User: An exposed tryptophan lies among phenylalanines and charged side chains on my target, a CSD domain-containing protein. What makes an antibody Fv suit this surface?

Target: MSEGTVKWFNKKKNFGFIESEGQEDIFFHGSKIVDHGFFGLQANDRVTFEVRDTPQGRQAVNVKVTGN

Starting Fv: VH: QVQLVQSGAEVKKPGASVKVSCKASGYTFTNYDMHWVRQAPGQGLEWMGYIFIYKGRAKYNEKFRGKATMTSDTSASTAYMELSSLRSDDTAVYYCARSGDNDRPLDYWGQGTTVTVSS VL: DIVMTQSPSTLSASVGDRVTITCKASQDVVELLAWYQQKPGKAPKLLISDGDERASGVPSRFSGSGSGTEFTLTISSLQPDDFATYFCQQLMSFPFTFGQGTKLEIK

Co-folded model of the target and the binder:
Amino acid sequence: MSEGTVKWFNKKKNFGFIESEGQEDIFFHGSKIVDHGFFGLQANDRVTFEVRDTPQGRQAVNVKVTGN
Amino acid sequence: QVQLVQSGAEVKKPGASVKVSCKASGYTFTNYDMHWVRQAPGQGLEWMGYIFIYKGRAKYNEKFRGKATMTSDTSASTAYMELSSLRSDDTAVYYCARSGDNDRPLDYWGQGTTVTVSS
Amino acid sequence: DIVMTQSPSTLSASVGDRVTITCKASQDVVELLAWYQQKPGKAPKLLISDGDERASGVPSRFSGSGSGTEFTLTISSLQPDDFATYFCQQLMSFPFTFGQGTKLEIK
Repeated sequence: MSEGTVKWFNKKKNFGFIESEGQEDIFFHGSKIVDHGFFGLQANDRVTFEVRDTPQGRQAVNVKVTGN
Repeated sequence: QVQLVQSGAEVKKPGASVKVSCKASGYTFTNYDMHWVRQAPGQGLEWMGYIFIYKGRAKYNEKFRGKATMTSDTSASTAYMELSSLRSDDTAVYYCARSGDNDRPLDYWGQGTTVTVSS
Repeated sequence: DIVMTQSPSTLSASVGDRVTITCKASQDVVELLAWYQQKPGKAPKLLISDGDERASGVPSRFSGSGSGTEFTLTISSLQPDDFATYFCQQLMSFPFTFGQGTKLEIK
């Protein structure tokens, strides 16, 4: 279980990136969002997620807004 | 109108340091990342790293870890990059460039700052 | 590091020609690739984001395509203003590497 901040989520392209301290930004696809606010994921939302290793590199799955 | 204005050219001796500034205007500074890219004379572009302005956290190309220090002053809408222990092969044009709040490409660039390191 | 290889390194062409510049990535970058135009003494200018989206103000003769490891920039009818150096950049993983550049020269 990792924590981070949504840098952005592009609804048109259906992907985004999460910033976490001490590592590079982590790609996630919109299909891996399991919880978000009413208008979808927003920049600067705090999230929890799990890291999955793929042939394209590390990706976030089970992306959930932690509330603010 | 988005504008990035960088500090002027610098001539330095080996072993010195230099701090390049990049003043942003025309947008909400904290909503965007600021990247630094260098271009040695007659060469291509090399990504150095960026600062995540919202959190004040810099992320570096490992090649430049310990050489470059990227910071920001949100009250002045200004990003900085300091290069330490300068060597002649640090001679280059250094650009700041903004990435978008919904996109990663570098959509606006500063005019560049020439740093010349010679004895 | 993901190596970005552009081809050709230099391209000679005439006004009105259709040209294609290729960028190959050593790893899958999905669609996270940008194209930039740079003229001597000037900063680069963003042309194409996410492999195929033109930046604001970029003429429609510029188009991008591709995904994964192979990307192309096409200029459908060269204008005098298009003679410049072109760079691709991958934006999938650190470091965000550029291709070595393609210099487009007047024939």

Advisor: The structures and binding effects discussed here all come from computation, and none is measured. H: and L: mark the antibody's heavy and light chains, each numbered sequentially. Target residues have no prefix.

User: What does H:Asp103→Ser do? This CDR-H3 aspartate only grazes Trp8.

Advisor: The modelled interaction gets stronger, and this variant becomes the working design. Serine also just grazes Trp8, so the contacts don't explain the gain. A small, neutral residue may suit the loop better.

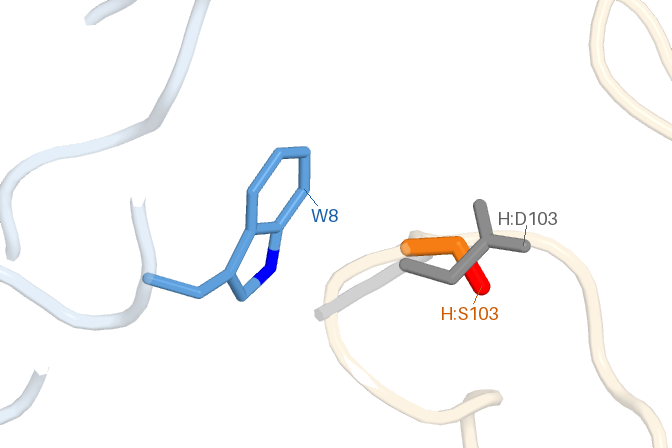
H:Asp103→Ser beside Trp8, with the old side chain gray, the new one orange and target residues blue. In every panel, a dashed line is a polar contact in that particular model; a bond that most other predictions lack is treated as absent in the text.

User: And H:Lys59→Leu/H:Pro105→Ala/H:Leu106→Met? The lysine forms salt bridges with Glu19 and Asp25 and hydrogen-bonds to the Ser20 and Gln23 backbones. The others make no lasting contact.

Advisor: Together they are predicted to stabilize the complex, and all are kept. H:Leu59 merely brushes Gln23 and Glu24, but H:Lys55 now pairs with Glu19, H:Asn102 rests against Asn10, and L:Glu53 switches its salt bridge from Lys13 to Lys12. That rearrangement may help, though no single substitution can be credited.

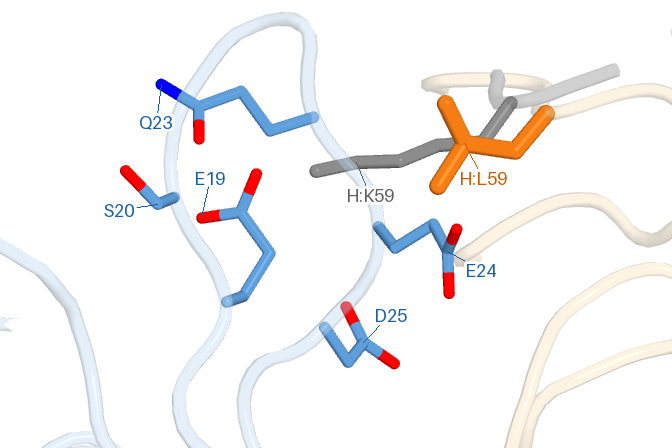
H:Lys59→Leu with Glu19, Ser20, Gln23, Glu24 and Asp25.

User: What about H:Tyr50→Phe/H:Ser103→Ile/L:Leu32→Tyr? The tyrosine hydrogen-bonds to Lys7 and Asp25, the serine grazes Trp8, and the leucine lies against Phe15, Phe17 and Phe27.

Advisor: The modelled interaction gets far weaker, so the working design stands. No reliable binding geometry emerges. Losing the hydroxyl at H:50 or crowding the aromatic patch could be responsible.

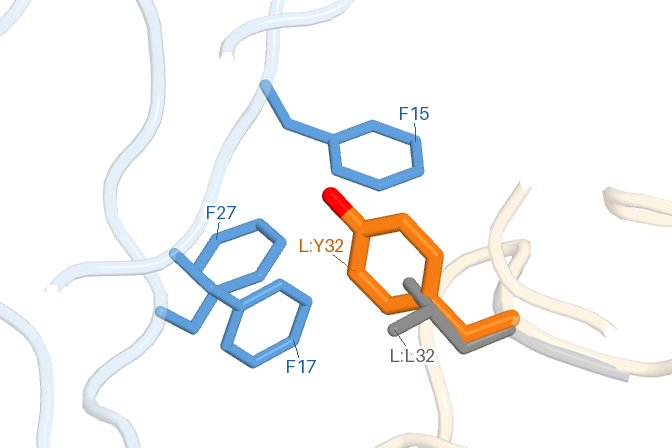
L:Leu32→Tyr laid onto the earlier design's pose, beside Phe15, Phe17 and Phe27.

User: In CDR-L1, L:Asp28 touches Gln56 and hydrogen-bonds to it. How does L:Asp28→Arg fare?

Advisor: It is predicted to destabilize the complex. Arginine hardly meets Gln56, and L:Met92 loses contact with Phe27. The short aspartate is probably better placed to bond with the glutamine's amide.

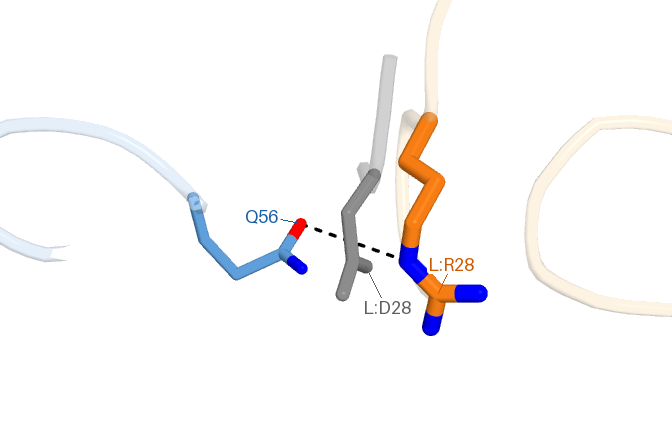
L:Asp28→Arg beside Gln56.

User: What follows from H:Phe52→Arg/H:Tyr54→Ala/L:Phe94→Thr? H:Phe52 lies against Lys7 and Glu19, H:Tyr54 against Asn44, and L:Phe94 against Glu24.

Advisor: The modelled interaction strengthens, making this the working design. H:Arg52 forms salt bridges with Glu19 and Asp25, despite lying against the positive Lys7. L:Thr94 hydrogen-bonds to Glu24, while H:Ala54 gives up Asn44. Polar partners plausibly suit this acidic stretch better than aromatic rings, though the gain belongs to the whole set.

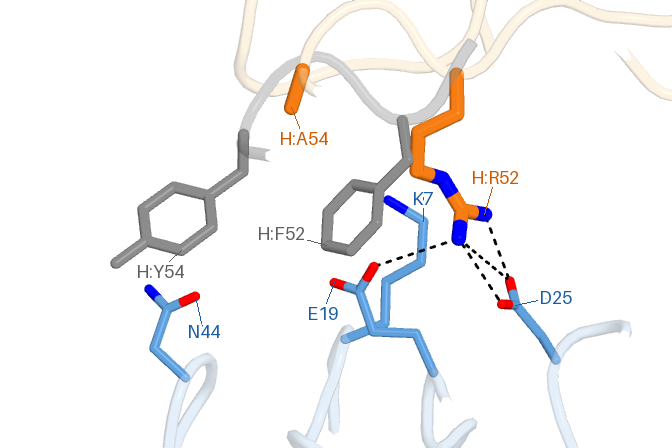
H:Phe52→Arg/H:Tyr54→Ala with Lys7, Glu19, Asp25 and Asn44.

User: H:Asn102 has both packing and a backbone hydrogen bond with Asn10. What happens with H:Asn102→Tyr?

Advisor: The predicted complex is less stable. The backbone bond survives, but the packing goes, perhaps because the rigid ring cannot settle against Asn10.

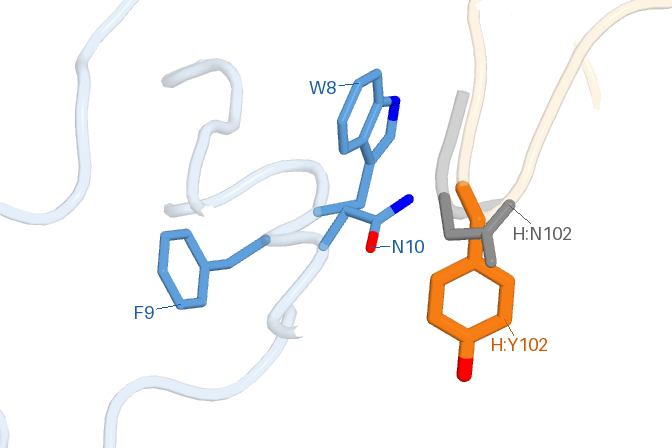
H:Asn102→Tyr with Trp8, Phe9 and Asn10.

User: And L:Asp50→Gln? This CDR-L2 aspartate touches Lys13 and Phe15, with a backbone hydrogen bond to Lys13.

Advisor: It weakens the modelled interaction. Glutamine keeps the packing but bonds to Asn10 instead, while H:Asn102 loses Asn10 and H:Asp33 loses its salt bridge with Lys7. The longer side chain may compete with CDR-H3 for Asn10.

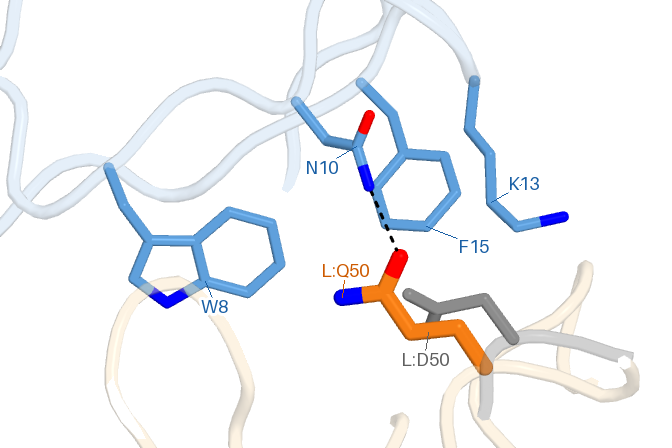
L:Asp50→Gln with Trp8, Asn10, Lys13 and Phe15.

User: Back at the asparagine that rests on Asn10, what does H:Asn102→Met do?

Advisor: Predicted stability is essentially unchanged, and asparagine stays. Methionine preserves the packing and backbone bond with Asn10 and also reaches Trp8. Set beside tyrosine, this suggests that fit matters more here than an amide group.

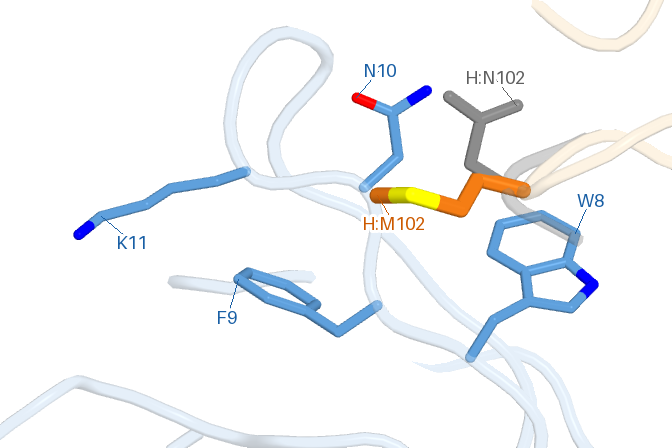
H:Asn102→Met with Trp8, Phe9, Asn10 and Lys11.

User: Its neighbour H:Asp101 only skims Trp8. What about H:Asp101→Ser?

Advisor: The modelled interaction gets weaker. Serine skims Trp8 too, so local contacts offer no explanation. L:Asp50 stops packing against Lys13, which may point to an indirect effect.

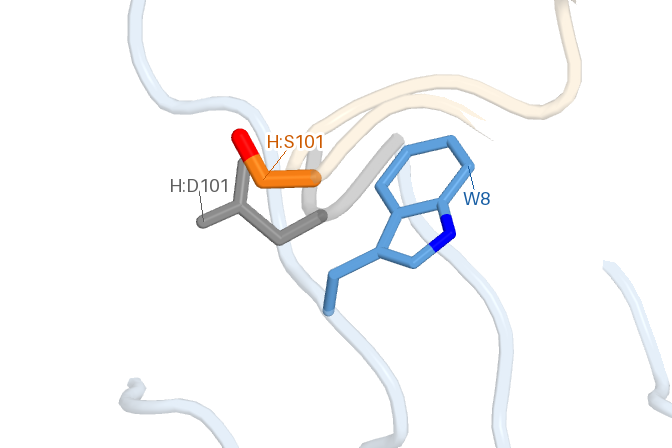
H:Asp101→Ser beside Trp8.

User: What if H:Ser103→Asp restores the starting residue at the edge of Trp8?

Advisor: That is predicted to destabilize the complex greatly. Contact with Trp8 remains marginal, but H:Asn102 lets go of Asn10 and L:Asp50 no longer rests against Lys13. An extra negative charge near H:Asp101 may unsettle the loop.

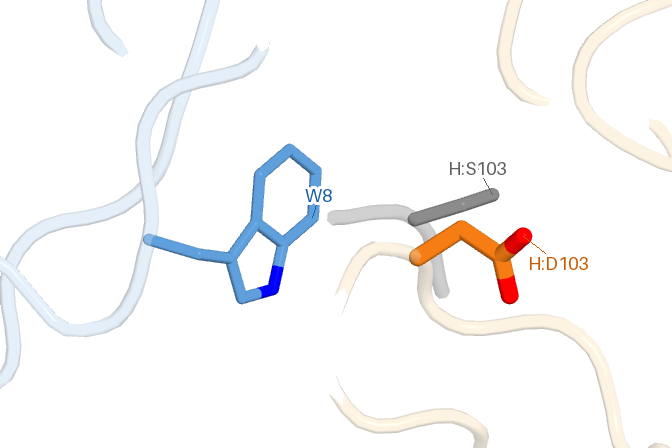
H:Ser103→Asp beside Trp8.

User: How does H:Asn102→Gly/H:Ser103→Ala/L:Asp50→Glu compare? The asparagine holds Asn10, the serine grazes Trp8, and the aspartate meets Lys13 and Phe15.

Advisor: The modelled interaction becomes much weaker. Glycine loses Asn10, L:Glu50 bonds to it instead, and the salt bridge between H:Asp33 and Lys7 disappears. This resembles the L:Gln50 variant, although the individual effects cannot be separated.

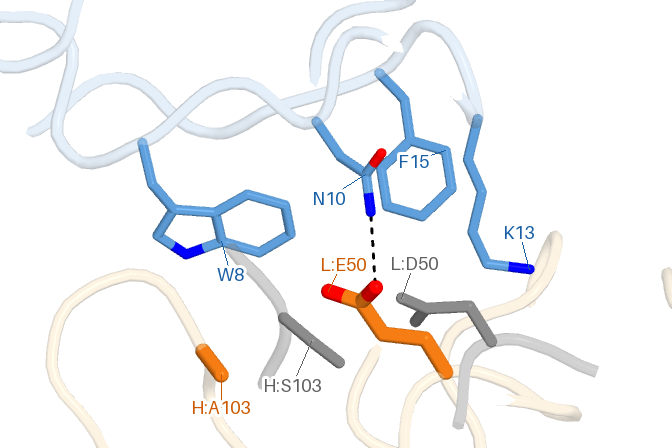
L:Asp50→Glu/H:Ser103→Ala with Trp8, Asn10, Lys13 and Phe15.

User: And L:Leu32→Val, where leucine covers Phe15, Phe17 and Phe27?

Advisor: Destabilization is predicted. Valine reaches the same rings, but H:Asn102 loses Asn10. The shorter side chain may make the antibody shift to meet the hydrophobic patch.

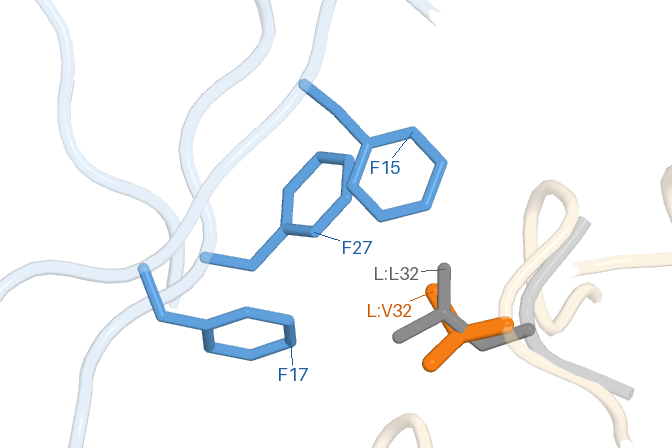
L:Leu32→Val with Phe15, Phe17 and Phe27.

User: What about L:Glu31→Val/L:Asp52→Gln/L:Leu91→Phe? Both acids form salt bridges with Lys13, and the leucine brushes Phe17.

Advisor: The modelled interaction weakens sharply. L:Val31 settles against Phe15, L:Gln52 has no consistent partner, and L:Phe91 still only brushes Phe17. L:Asp50 picks up a salt bridge with Lys13, but that probably cannot replace the lost acids. The bulkier ring may contribute too.

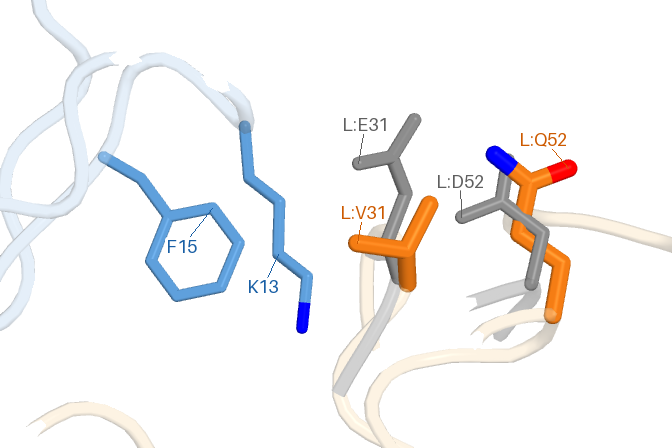
L:Glu31→Val/L:Asp52→Gln with Lys13 and Phe15.

User: What does H:Lys55→Asn/H:Asn102→Gly/L:Thr94→Phe do? The lysine now hardly reaches Glu19, the asparagine holds Asn10, and the threonine bonds to Glu24.

Advisor: A large destabilization is predicted. H:Asn55 stays peripheral, glycine again loses Asn10, and phenylalanine touches Glu24 without a hydrogen bond. L:Glu53 also loses Lys12. The missing polar contacts are a plausible shared cause.

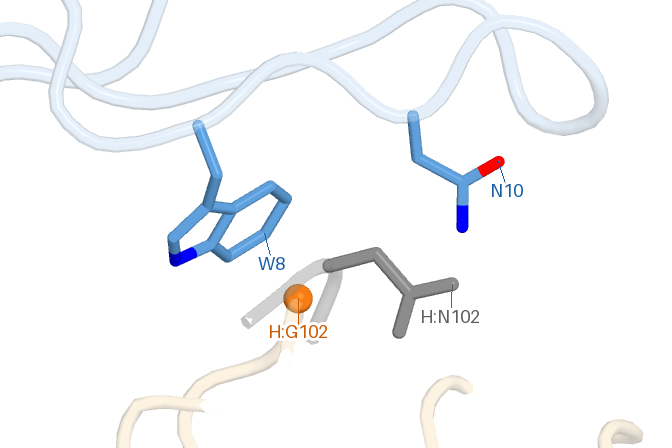
H:Asn102→Gly with Trp8 and Asn10.

User: In CDR-H1, H:Asp33 pairs with Lys7 but sits near the like-charged Asp25. How does H:Asp33→Phe fare?

Advisor: The modelled interaction is far weaker, and the antibody cannot be placed with confidence. The salt bridge presumably outweighs any repulsion from Asp25, and a bulky nonpolar ring may fit poorly among these charges.

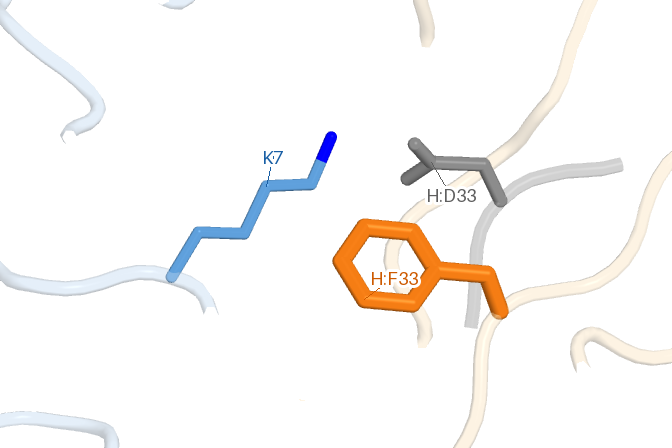
H:Asp33→Phe beside Lys7.

User: And H:Arg57→Leu/H:Asn102→Asp/H:Arg104→Glu? H:Arg57 skims Gly22 and Gln23, H:Asn102 holds Asn10, and H:Arg104 lies against Phe17.

Advisor: This set is predicted to destabilize the complex severely, leaving no dependable structure to inspect. Arginine can pair favorably with an aromatic face, unlike glutamate, and the added negative charge may repel the target's acidic stretch.

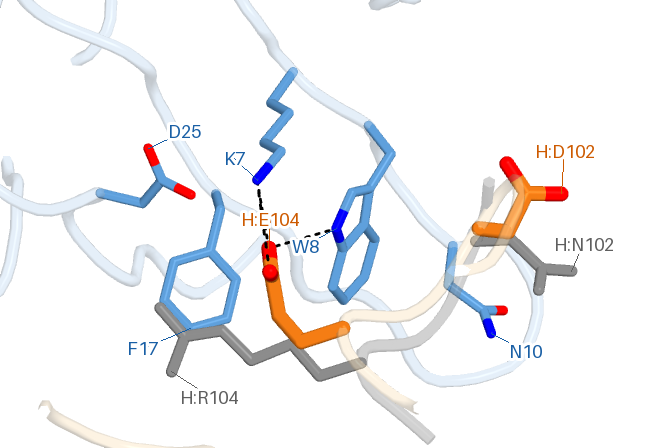
H:Arg104→Glu/H:Asn102→Asp with Lys7, Trp8, Asn10, Phe17 and Asp25.

User: What happens with H:Ser103→Pro, at the serine bordering Trp8?

Advisor: The modelled interaction gets much weaker. Proline makes no lasting contact, and although H:Asp101 gains Lys7 and Trp8, H:Asn102 loses its backbone bond to Asn10. As with aspartate here, a change in loop shape seems likely.

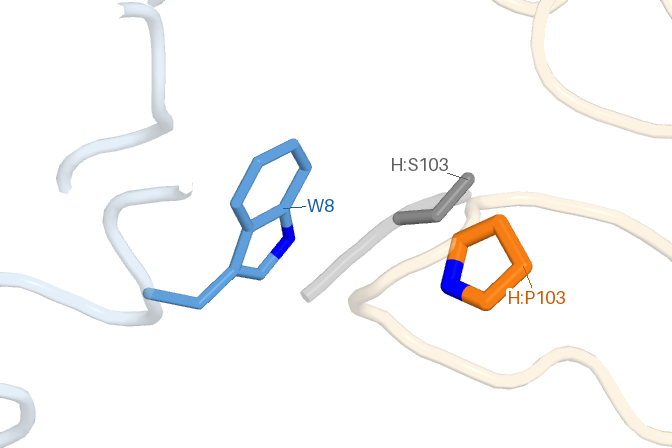
H:Ser103→Pro beside Trp8.

User: Which design comes out best overall?

Advisor: The working design carrying H:Phe52→Arg/H:Tyr54→Ala/H:Lys59→Leu/H:Asp103→Ser/H:Pro105→Ala/H:Leu106→Met/L:Phe94→Thr. Its modelled interaction is far stronger than the starting Fv's, and its interface is predicted with confidence.

Its sequence: VH: QVQLVQSGAEVKKPGASVKVSCKASGYTFTNYDMHWVRQAPGQGLEWMGYIRIAKGRALYNEKFRGKATMTSDTSASTAYMELSSLRSDDTAVYYCARSGDNSRAMDYWGQGTTVTVSS VL: DIVMTQSPSTLSASVGDRVTITCKASQDVVELLAWYQQKPGKAPKLLISDGDERASGVPSRFSGSGSGTEFTLTISSLQPDDFATYFCQQLMSTPFTFGQGTKLEIK

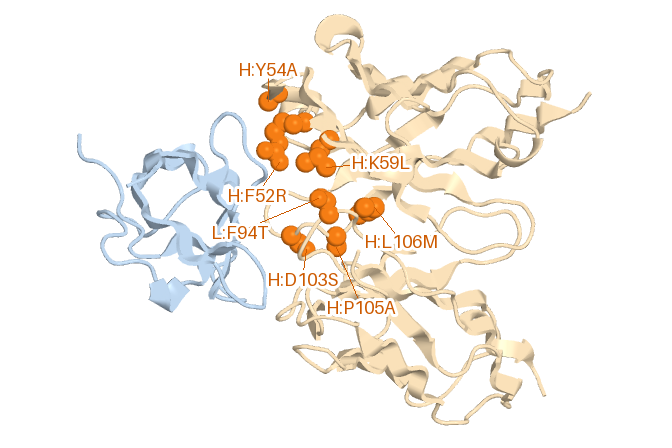
The whole final complex, with the target pale blue, the binder pale orange and side chains that differ from the start as orange spheres.

User: So what does this target want from a binder?

Advisor: The predictions favor a covered aromatic patch with matching charges around it. L:Leu32 lies over Phe15, Phe17 and Phe27, joined by H:Arg104 on Phe17 and L:Met92 on Phe27. Acids face the lysines: H:Asp33 at Lys7, L:Glu31 and L:Asp52 at Lys13, and L:Glu53 at Lys12. Aspartate is also preferred at L:28 and L:50. H:Arg52 and L:Thr94 meet the target's acids, though their support comes only from combined substitutions.

In CDR-H3, the predictions favor H:Asp101 and H:Ser103 despite their scant contact, and asparagine or methionine at H:102 to fit against Asn10. They argue against removing the acids that face lysines, shortening L:Leu32, lengthening L:Asp50, placing tyrosine or probably glycine at H:102, and putting aspartate or proline at H:103.